A lone phenylalanine sits in the target's binding site, between a helical surface and a valine-rich strand. The target is the winged helix-turn-helix transcription repressor HrcA DNA-binding domain-containing protein from Haloarculaceae, or possibly one domain of it.

Target sequence: MSPSPHSVLVTIVERTRETGEAVTAREIALAIDASEAALDEPIDALCACDLLEATARGYRPTVTAHELLALDVDFEDVLVVDVVEE

Starting minibinder, 93 residues: GKSLKYPVNRERLEELIEESEEEEINIKNVLKKGARFYPFQFDGEIYLMQPTEKGWVLWYYAEIKEDNTLIIYDENGNILEEAKVEIRPLLPQ

Computed backbone of the complex, before any changes:
Amino acid sequence: MSPSPHSVLVTIVERTRETGEAVTAREIALAIDASEAALDEPIDALCACDLLEATARGYRPTVTAHELLALDVDFEDVLVVDVVEE
Amino acid sequence: GKSLKYPVNRERLEELIEESEEEEINIKNVLKKGARFYPFQFDGEIYLMQPTEKGWVLWYYAEIKEDNTLIIYDENGNILEEAKVEIRPLLPQ
């Protein structure tokens, strides 16, 4: 069963707070007891919605992720508004 | 999908909006094609959050109509800009 995007993001934020560094997929997999293959979909989803940033050293939460967590909102309730025409 | 939750009290939100207006960011042409916002509703009013690439957050007072017209307002209630938008959940189901 694949981990939820929410649980993956929280794990990354917690580890980033502890180390100050980006978190590799291997580190995430070990922390949540999942395979790296099981992380592909949730990580892709988090990157696509601007909650996670891929760097050369691993993954890091974005400003958006930090702000949403600071607001203590349920990510399942959050909407995105995209401008489609000027 | 129009149920918005707003965990931050109004006074704190107003402080955050005032802080962002003191930044040197030029608040013109905010609603350009491709711009992305995160809407929150409190006490019947809509606020938009826009994270910037410089690492801080901008907030706007807004209205989103049923035809998906987004309007943002200045502190005096005057319309600053309006544009057509698409609205979707942040996370896939």

All structures and effects on binding described here come from computation, not experiment. Each mutant is made from the best binder so far, called the baseline, and compared with it.

## Phe37→Ala

Phe37, in the binder's first strand, forms a backbone hydrogen bond with target Val81. Relative to the baseline, Phe37→Ala is predicted to bind about the same, and it is not kept. Alanine makes the same bond, which suggests that the ring is dispensable.

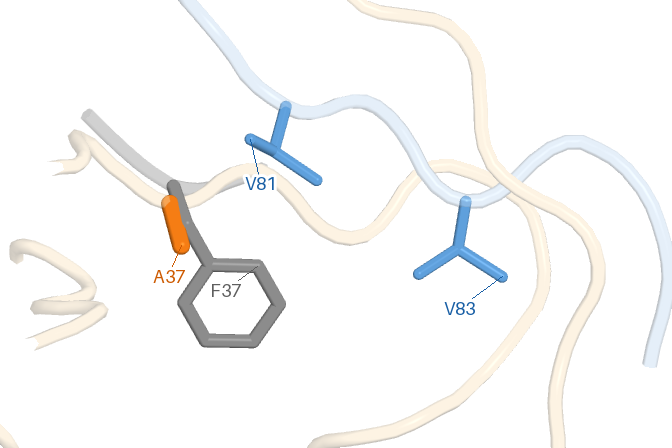
Phe37→Ala, with the old side chain in gray, the new one in orange, and target Val81 and Val83 in blue. Each close-up shows one of several predicted models, with close polar atoms joined by dashes; the discussion ignores those that don't recur across predictions.

## Leu31→Phe

Binder loop residue Leu31 rests against target Val83. With Leu31→Phe, the predicted hold is neither tighter nor looser, so leucine stays. The larger ring only grazes Val83, apparently adding little.

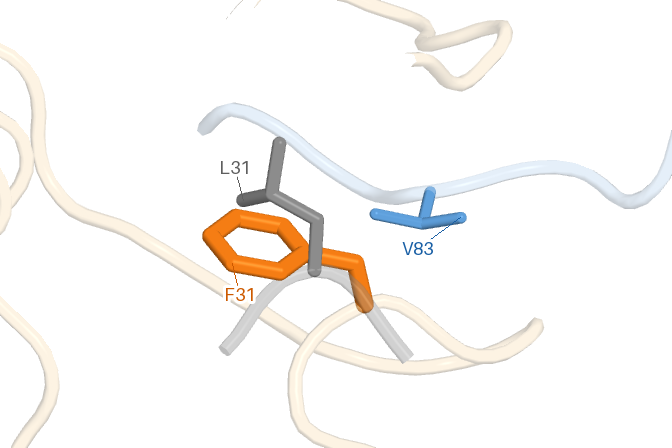
Leu31→Phe beside target Val83.

## Arg36→Trp + Phe37→Gly + Arg88→Met

Arg36 and Arg88, in the binder's first and sixth strands, each touch target Val80 and form a salt bridge with target Asp82. Phe37 pairs with the backbone of target Val81. Together, the mutations are predicted to compromise affinity and are dropped.

The backbone bonds survive and Trp36 meets target Asp50 and Val80, but both salt bridges go. Lost charge pairing or a flexible glycine within a strand could be responsible.

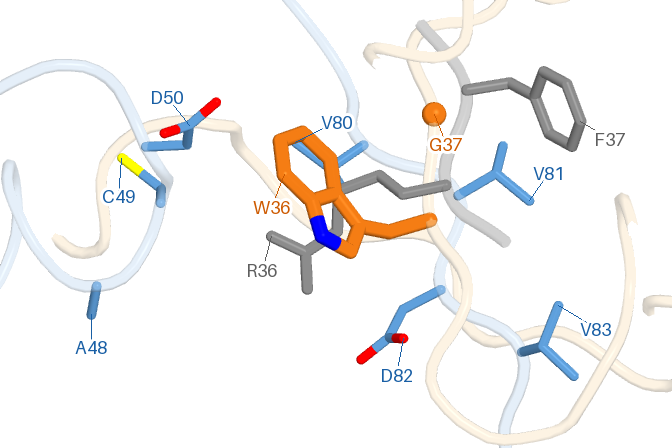
Arg36→Trp + Phe37→Gly near target Asp50, Val80, Val81 and Asp82.

## Pro39→Ala

Pro39, in the binder's first strand, lies against target Leu79 and Val81. Owing to Pro39→Ala, the modelled complex strengthens, and this mutant becomes the baseline.

Ala39 forms a backbone hydrogen bond with target Leu79. Proline has no amide hydrogen to donate, so replacing it probably lets the two strands pair further. Elsewhere, binder Asn9 bonds to the backbone of target Leu71, and binder Arg12 gains a salt bridge with target Glu67, while binder Arg88 loses its bridge to target Asp82.

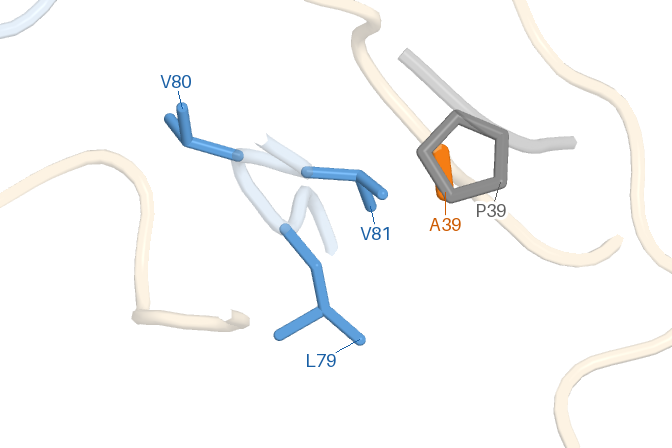
Pro39→Ala alongside target Leu79, Val80 and Val81.

## Trp56→Ile

Trp56, in the binder's third strand, has no lasting contact with the target. The Trp56→Ile mutant is predicted to bind better than the baseline, and takes its place.

Ile56 settles against target Val63 and Glu67, and binder Met49 now reaches target Thr64. A compact, branched side chain suits a strand and may fit this helical surface better than a bulky indole.

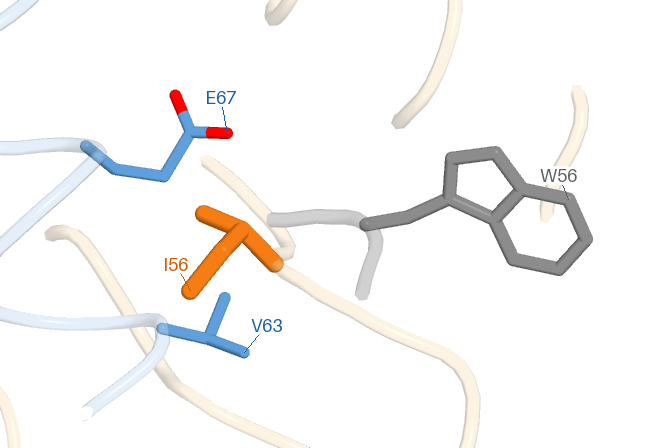
Trp56→Ile with target Val63 and Glu67.

## Leu91→Met

Leu91, in the binder's tail, touches target Pro5 and Phe75. The change to methionine loosens the predicted hold and is discarded.

Met91 keeps both partners and adds target Glu76, but binder Arg88 loses a hydrogen bond to the backbone of target Ala48. That loss, or the cost of ordering a more flexible side chain, may outweigh the extra reach.

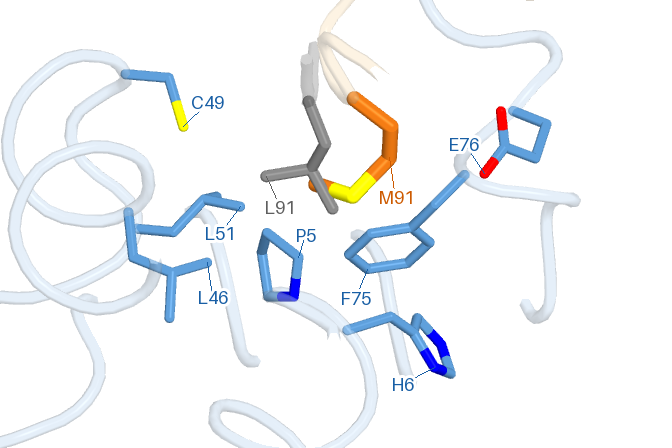
Leu91→Met among target Pro5, Phe75 and Glu76.

## Ala35→Leu

Ala35, in the binder's first strand, both nestles against target Val83 and bonds to its backbone. The Ala35→Leu mutation is expected to leave affinity much as it is, and is not adopted. The backbone bond persists, but neither Leu35 nor binder Leu31 sits snugly on Val83, so the added bulk seems to go unused.

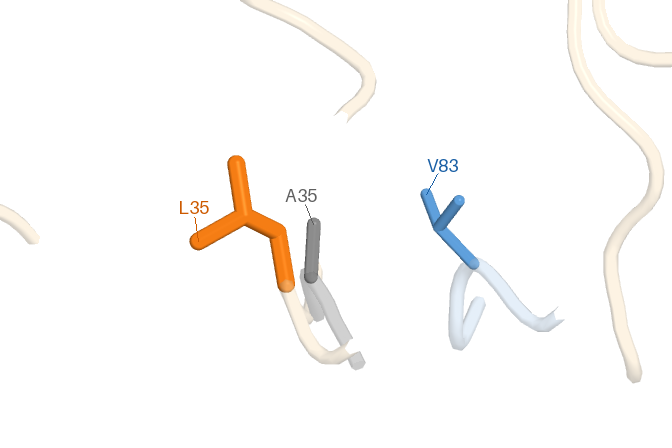
Ala35→Leu next to target Val83.

## Glu23→Tyr + Glu45→Arg + Ala62→Val

These binder positions lie in a loop, the second strand and the fourth strand, respectively, and none consistently touches the target. With all three mutations, the complex is predicted to strengthen, and the set is carried forward.

The new residues also stay off the interface, although binder Leu91 gains contact with target Ala45. The contacts do not clearly explain the result. Reduced negative charge might suit this acidic target, but no single mutation can be credited.

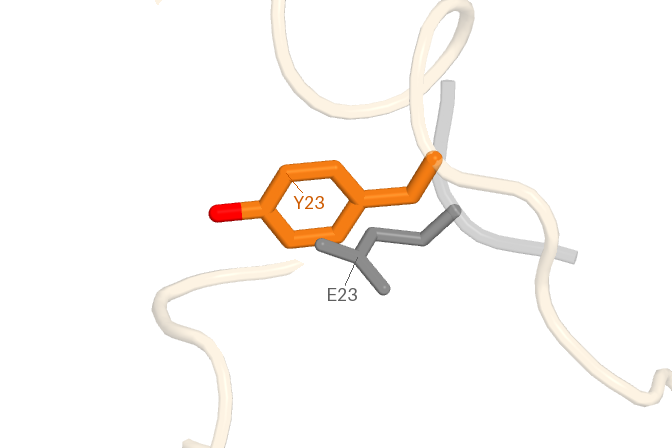
Glu23→Tyr, with no target residue near enough to draw.

## Ala35→Ser

Binder Ala35 meets target Val83 through close contact and a backbone hydrogen bond. Ala35→Ser is expected to bind about as well as the baseline, which stays in place. Serine preserves both interactions. Since alanine, leucine and serine fare alike, the backbone is likely what counts here.

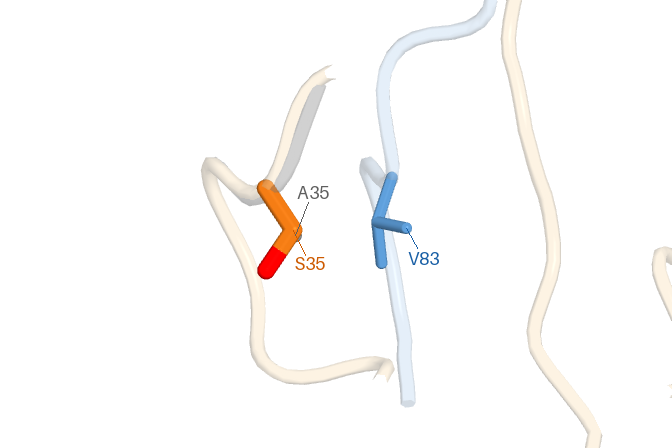
Ala35→Ser next to target Val83.

## Glu14→Lys + Ile25→Glu + Tyr60→Glu

Glu14 is in the binder's first helix, and Ile25 and Tyr60 are in its loops, all without a regular partner on the target. The computed hold is about the same after these changes, and none is kept. The replacements find no partners either, and binder Met49 slips away from target Glu67 at no evident cost.

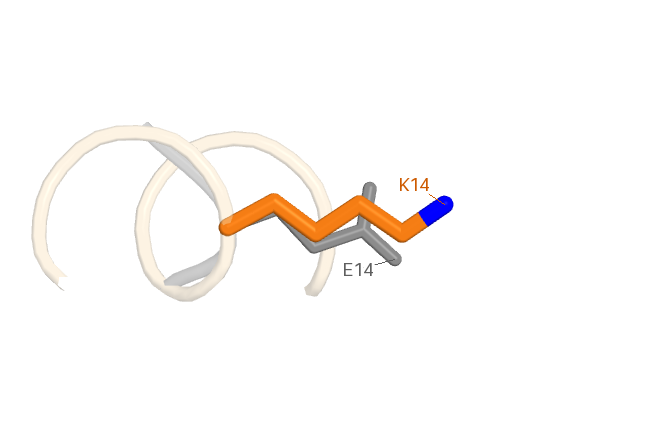
Glu14→Lys, with no target residue in drawing range.

## Gly55→Arg

Gly55, in the binder's third strand, makes no persistent target contact. The Gly55→Arg mutation is predicted to spare affinity without boosting it, so glycine remains. Arginine does not engage the target either, and a new contact between binder Leu16 and target Glu67 brings no apparent benefit.

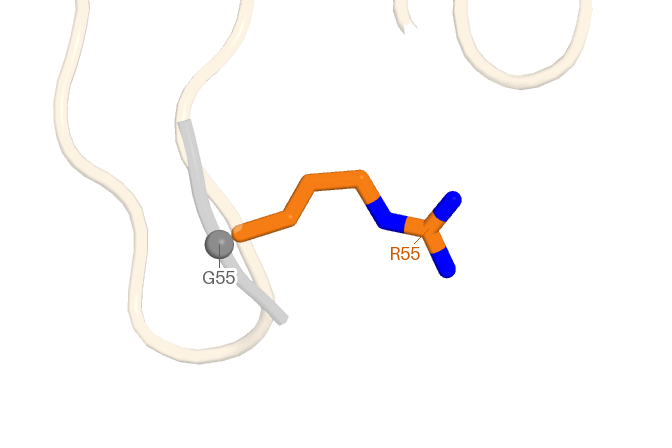
Gly55→Arg, with no target residue close enough to show.

## Ala39→Gly + Glu86→Asn + Arg88→Tyr

These binder strand residues pair with the backbones of target Leu79, Asp82 and Val80, respectively. Glu86 also touches target Val84, and Arg88 bonds to the backbone of target Ala48. Owing to the combined mutations, the modelled complex weakens, and the baseline is retained.

Strand pairing is preserved, and Tyr88 touches target Val80 and hydrogen-bonds to target Asp82. However, the Ala48 bond disappears, and binder Leu91 trades target Ala45 for His6. The missing arginine or a floppier strand at Gly39 could be the cause, but their effects cannot be separated.

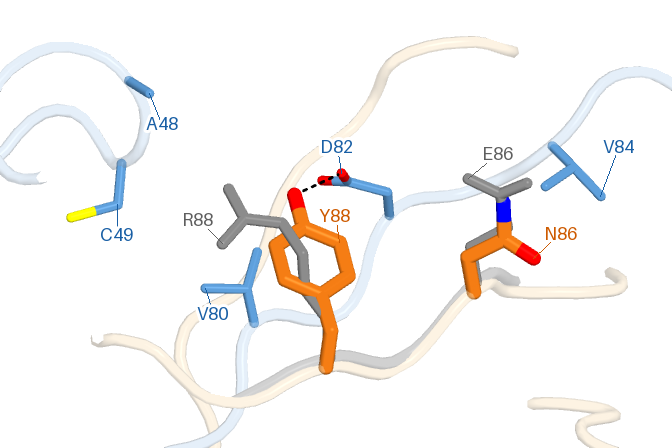
Glu86→Asn + Arg88→Tyr near target Ala48, Val80, Asp82 and Val84.

## Tyr60→Glu

Binder loop residue Tyr60, which has no stable target contact, is now mutated alone. Relative to the baseline, Tyr60→Glu is predicted to bind much the same, and it is set aside. Glu60 stays clear of the target, while binder Phe37 picks up target Val83 and binder Met49 again lets go of target Glu67.

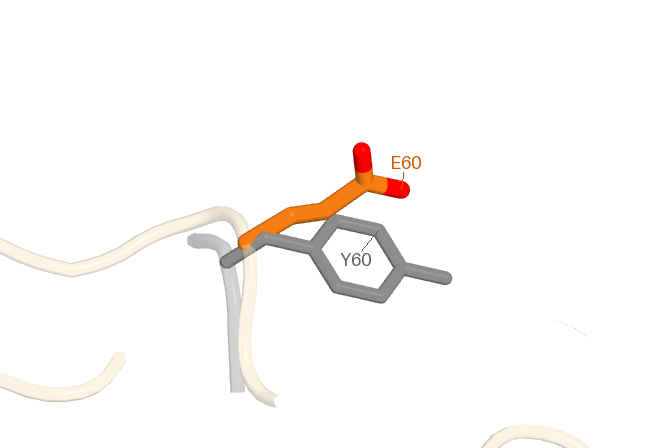
Tyr60→Glu, with no target residue near enough to appear.

## Pro7→Tyr + Arg12→Lys + Tyr38→Asn

Binder loop residue Pro7 skims the target from Leu71 to Asp74. Arg12, in the binder's first helix, forms a salt bridge with target Glu67 and touches Ala70 and Leu71. Tyr38, in its first strand, lies against target Thr64 and Val80 and bonds to the backbone of Cys49. The predicted hold becomes far looser with these mutations, and they are rejected.

Lys12 keeps the arginine's contacts and Tyr7 remains peripheral, but Asn38 only brushes the target. Binder Met49 also loses target Thr64 and Glu67, and binder Arg88 loses its bond to target Ala48. Removing the ring that spans the target's helix and strand is the likeliest cause, though it is not tested alone.

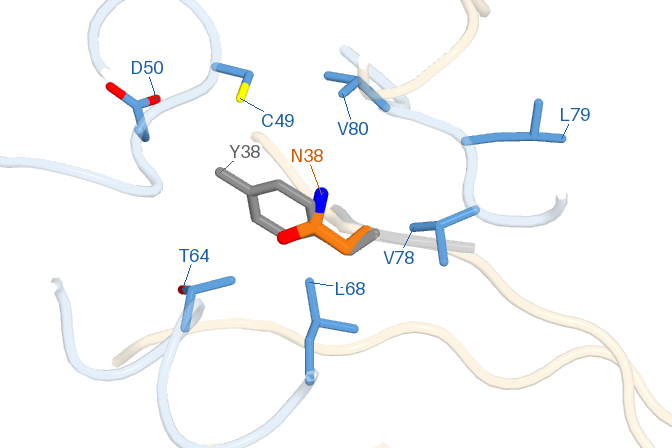
Tyr38→Asn among target Cys49, Thr64 and Val80.

## Leu13→Glu

Leu13, in the binder's first helix, leans on target Leu71. The Leu13→Glu mutation compromises predicted affinity and is not kept.

Glu13 hardly reaches Leu71, and binder Asn9 and Arg12 lose their contacts with it too. A carboxylate is costly to bury against leucine, which probably unsettles the whole patch.

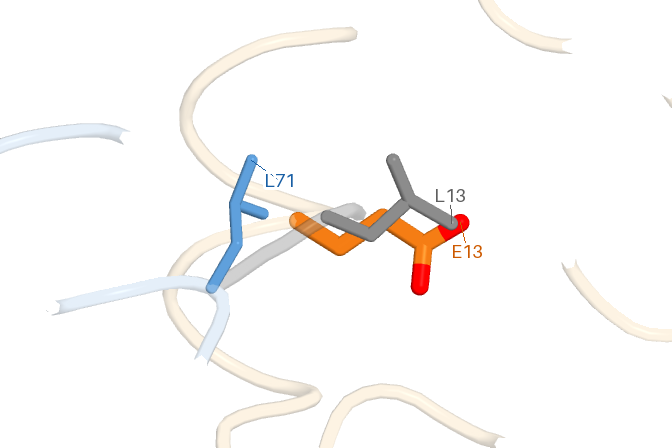
Leu13→Glu beside target Leu71.

## Ala39→Pro

Binder Ala39 hydrogen-bonds to the backbone of target Leu79, and Ala39→Pro restores the starting residue. The modelled complex weakens greatly, so alanine stays.

Proline touches target Leu79 and Val81 again, but the backbone bond is gone, as are the links from binder Leu13, Arg36 and Met49 to target Leu71, Ala48 and Thr64, respectively. The salt bridge from binder Arg88 to target Asp82 returns without making up the loss. Results in both directions point to the value of strand pairing here.

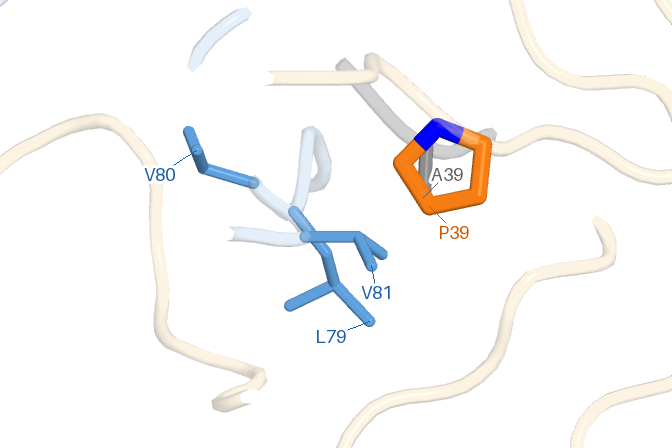
Ala39→Pro alongside target Leu79, Val80 and Val81.

## Lys33→Leu + Leu70→Met + Leu90→Ala

Binder loop residue Lys33 lightly contacts target Val83 and Val84, and Leu70, in the binder's fifth strand, just reaches target Val81. Leu90, in its tail, sits among target Cys49, Leu51, Phe75, Val78 and Val80. This mutant is predicted to bind far worse than the baseline and is dropped.

Leu33 now rests on target Val84 and Glu85, and Met70 on target Val81. Ala90 retains only target Val78, including their backbone bond, and binder Leu91 loses target Ala45. Emptying the hydrophobic pocket plausibly outweighs the gains, although Leu90→Ala is not tested separately.

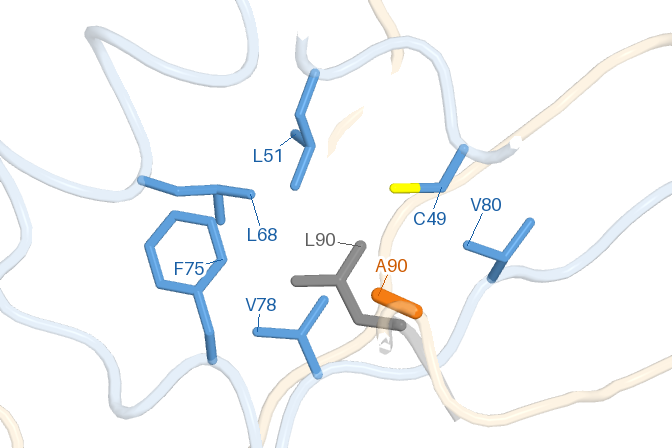
Leu90→Ala amid target Cys49, Leu51, Phe75, Val78 and Val80.

## The resulting design

The best design carries Glu23→Tyr + Pro39→Ala + Glu45→Arg + Trp56→Ile + Ala62→Val. It is predicted to bind far better than the starting binder, and its interface is modelled with confidence.

Final sequence: GKSLKYPVNRERLEELIEESEEYEINIKNVLKKGARFYAFQFDGRIYLMQPTEKGIVLWYYVEIKEDNTLIIYDENGNILEEAKVEIRPLLPQ

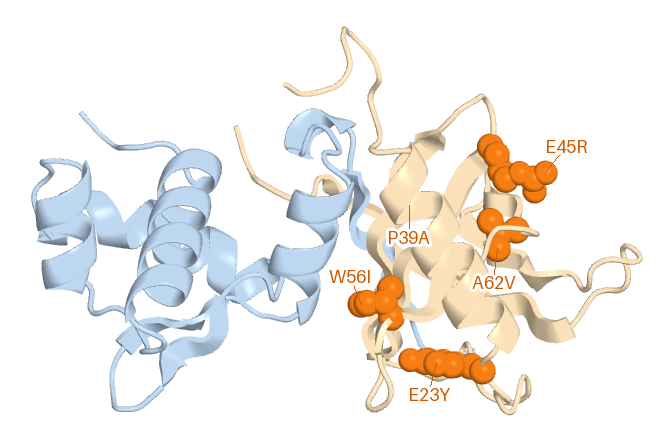
The final complex, with the target in pale blue, the binder in pale orange, and side chains that differ from the start as orange spheres.

## What this target wants

The predictions favor a binder that pairs with both edges of the target strand from Val78 to Val84, here through binder residues 34 to 39 and 84 to 90. Binder position 39 does best with a free backbone amide, as in alanine, while positions 35 and 37 tolerate different side chains.

Around that pairing, the models favor well-fitted hydrophobic groups on the binder: leucines at 90 and 91 by target Phe75, leucine at 13 against target Leu71, isoleucine at 56 by target Val63, and probably tyrosine at 38 between target Thr64 and Val80. Binder arginines at 36 and 88 appear to suit the target's nearby aspartates and the backbone of Ala48, though they are only mutated in combinations.

The predictions argue against proline at binder position 39, glutamate at 13 and methionine at 91. With less certainty about the individual mutations, they also argue against putting glycine at 37 or 39 and against shrinking the side chains at 38 and 90.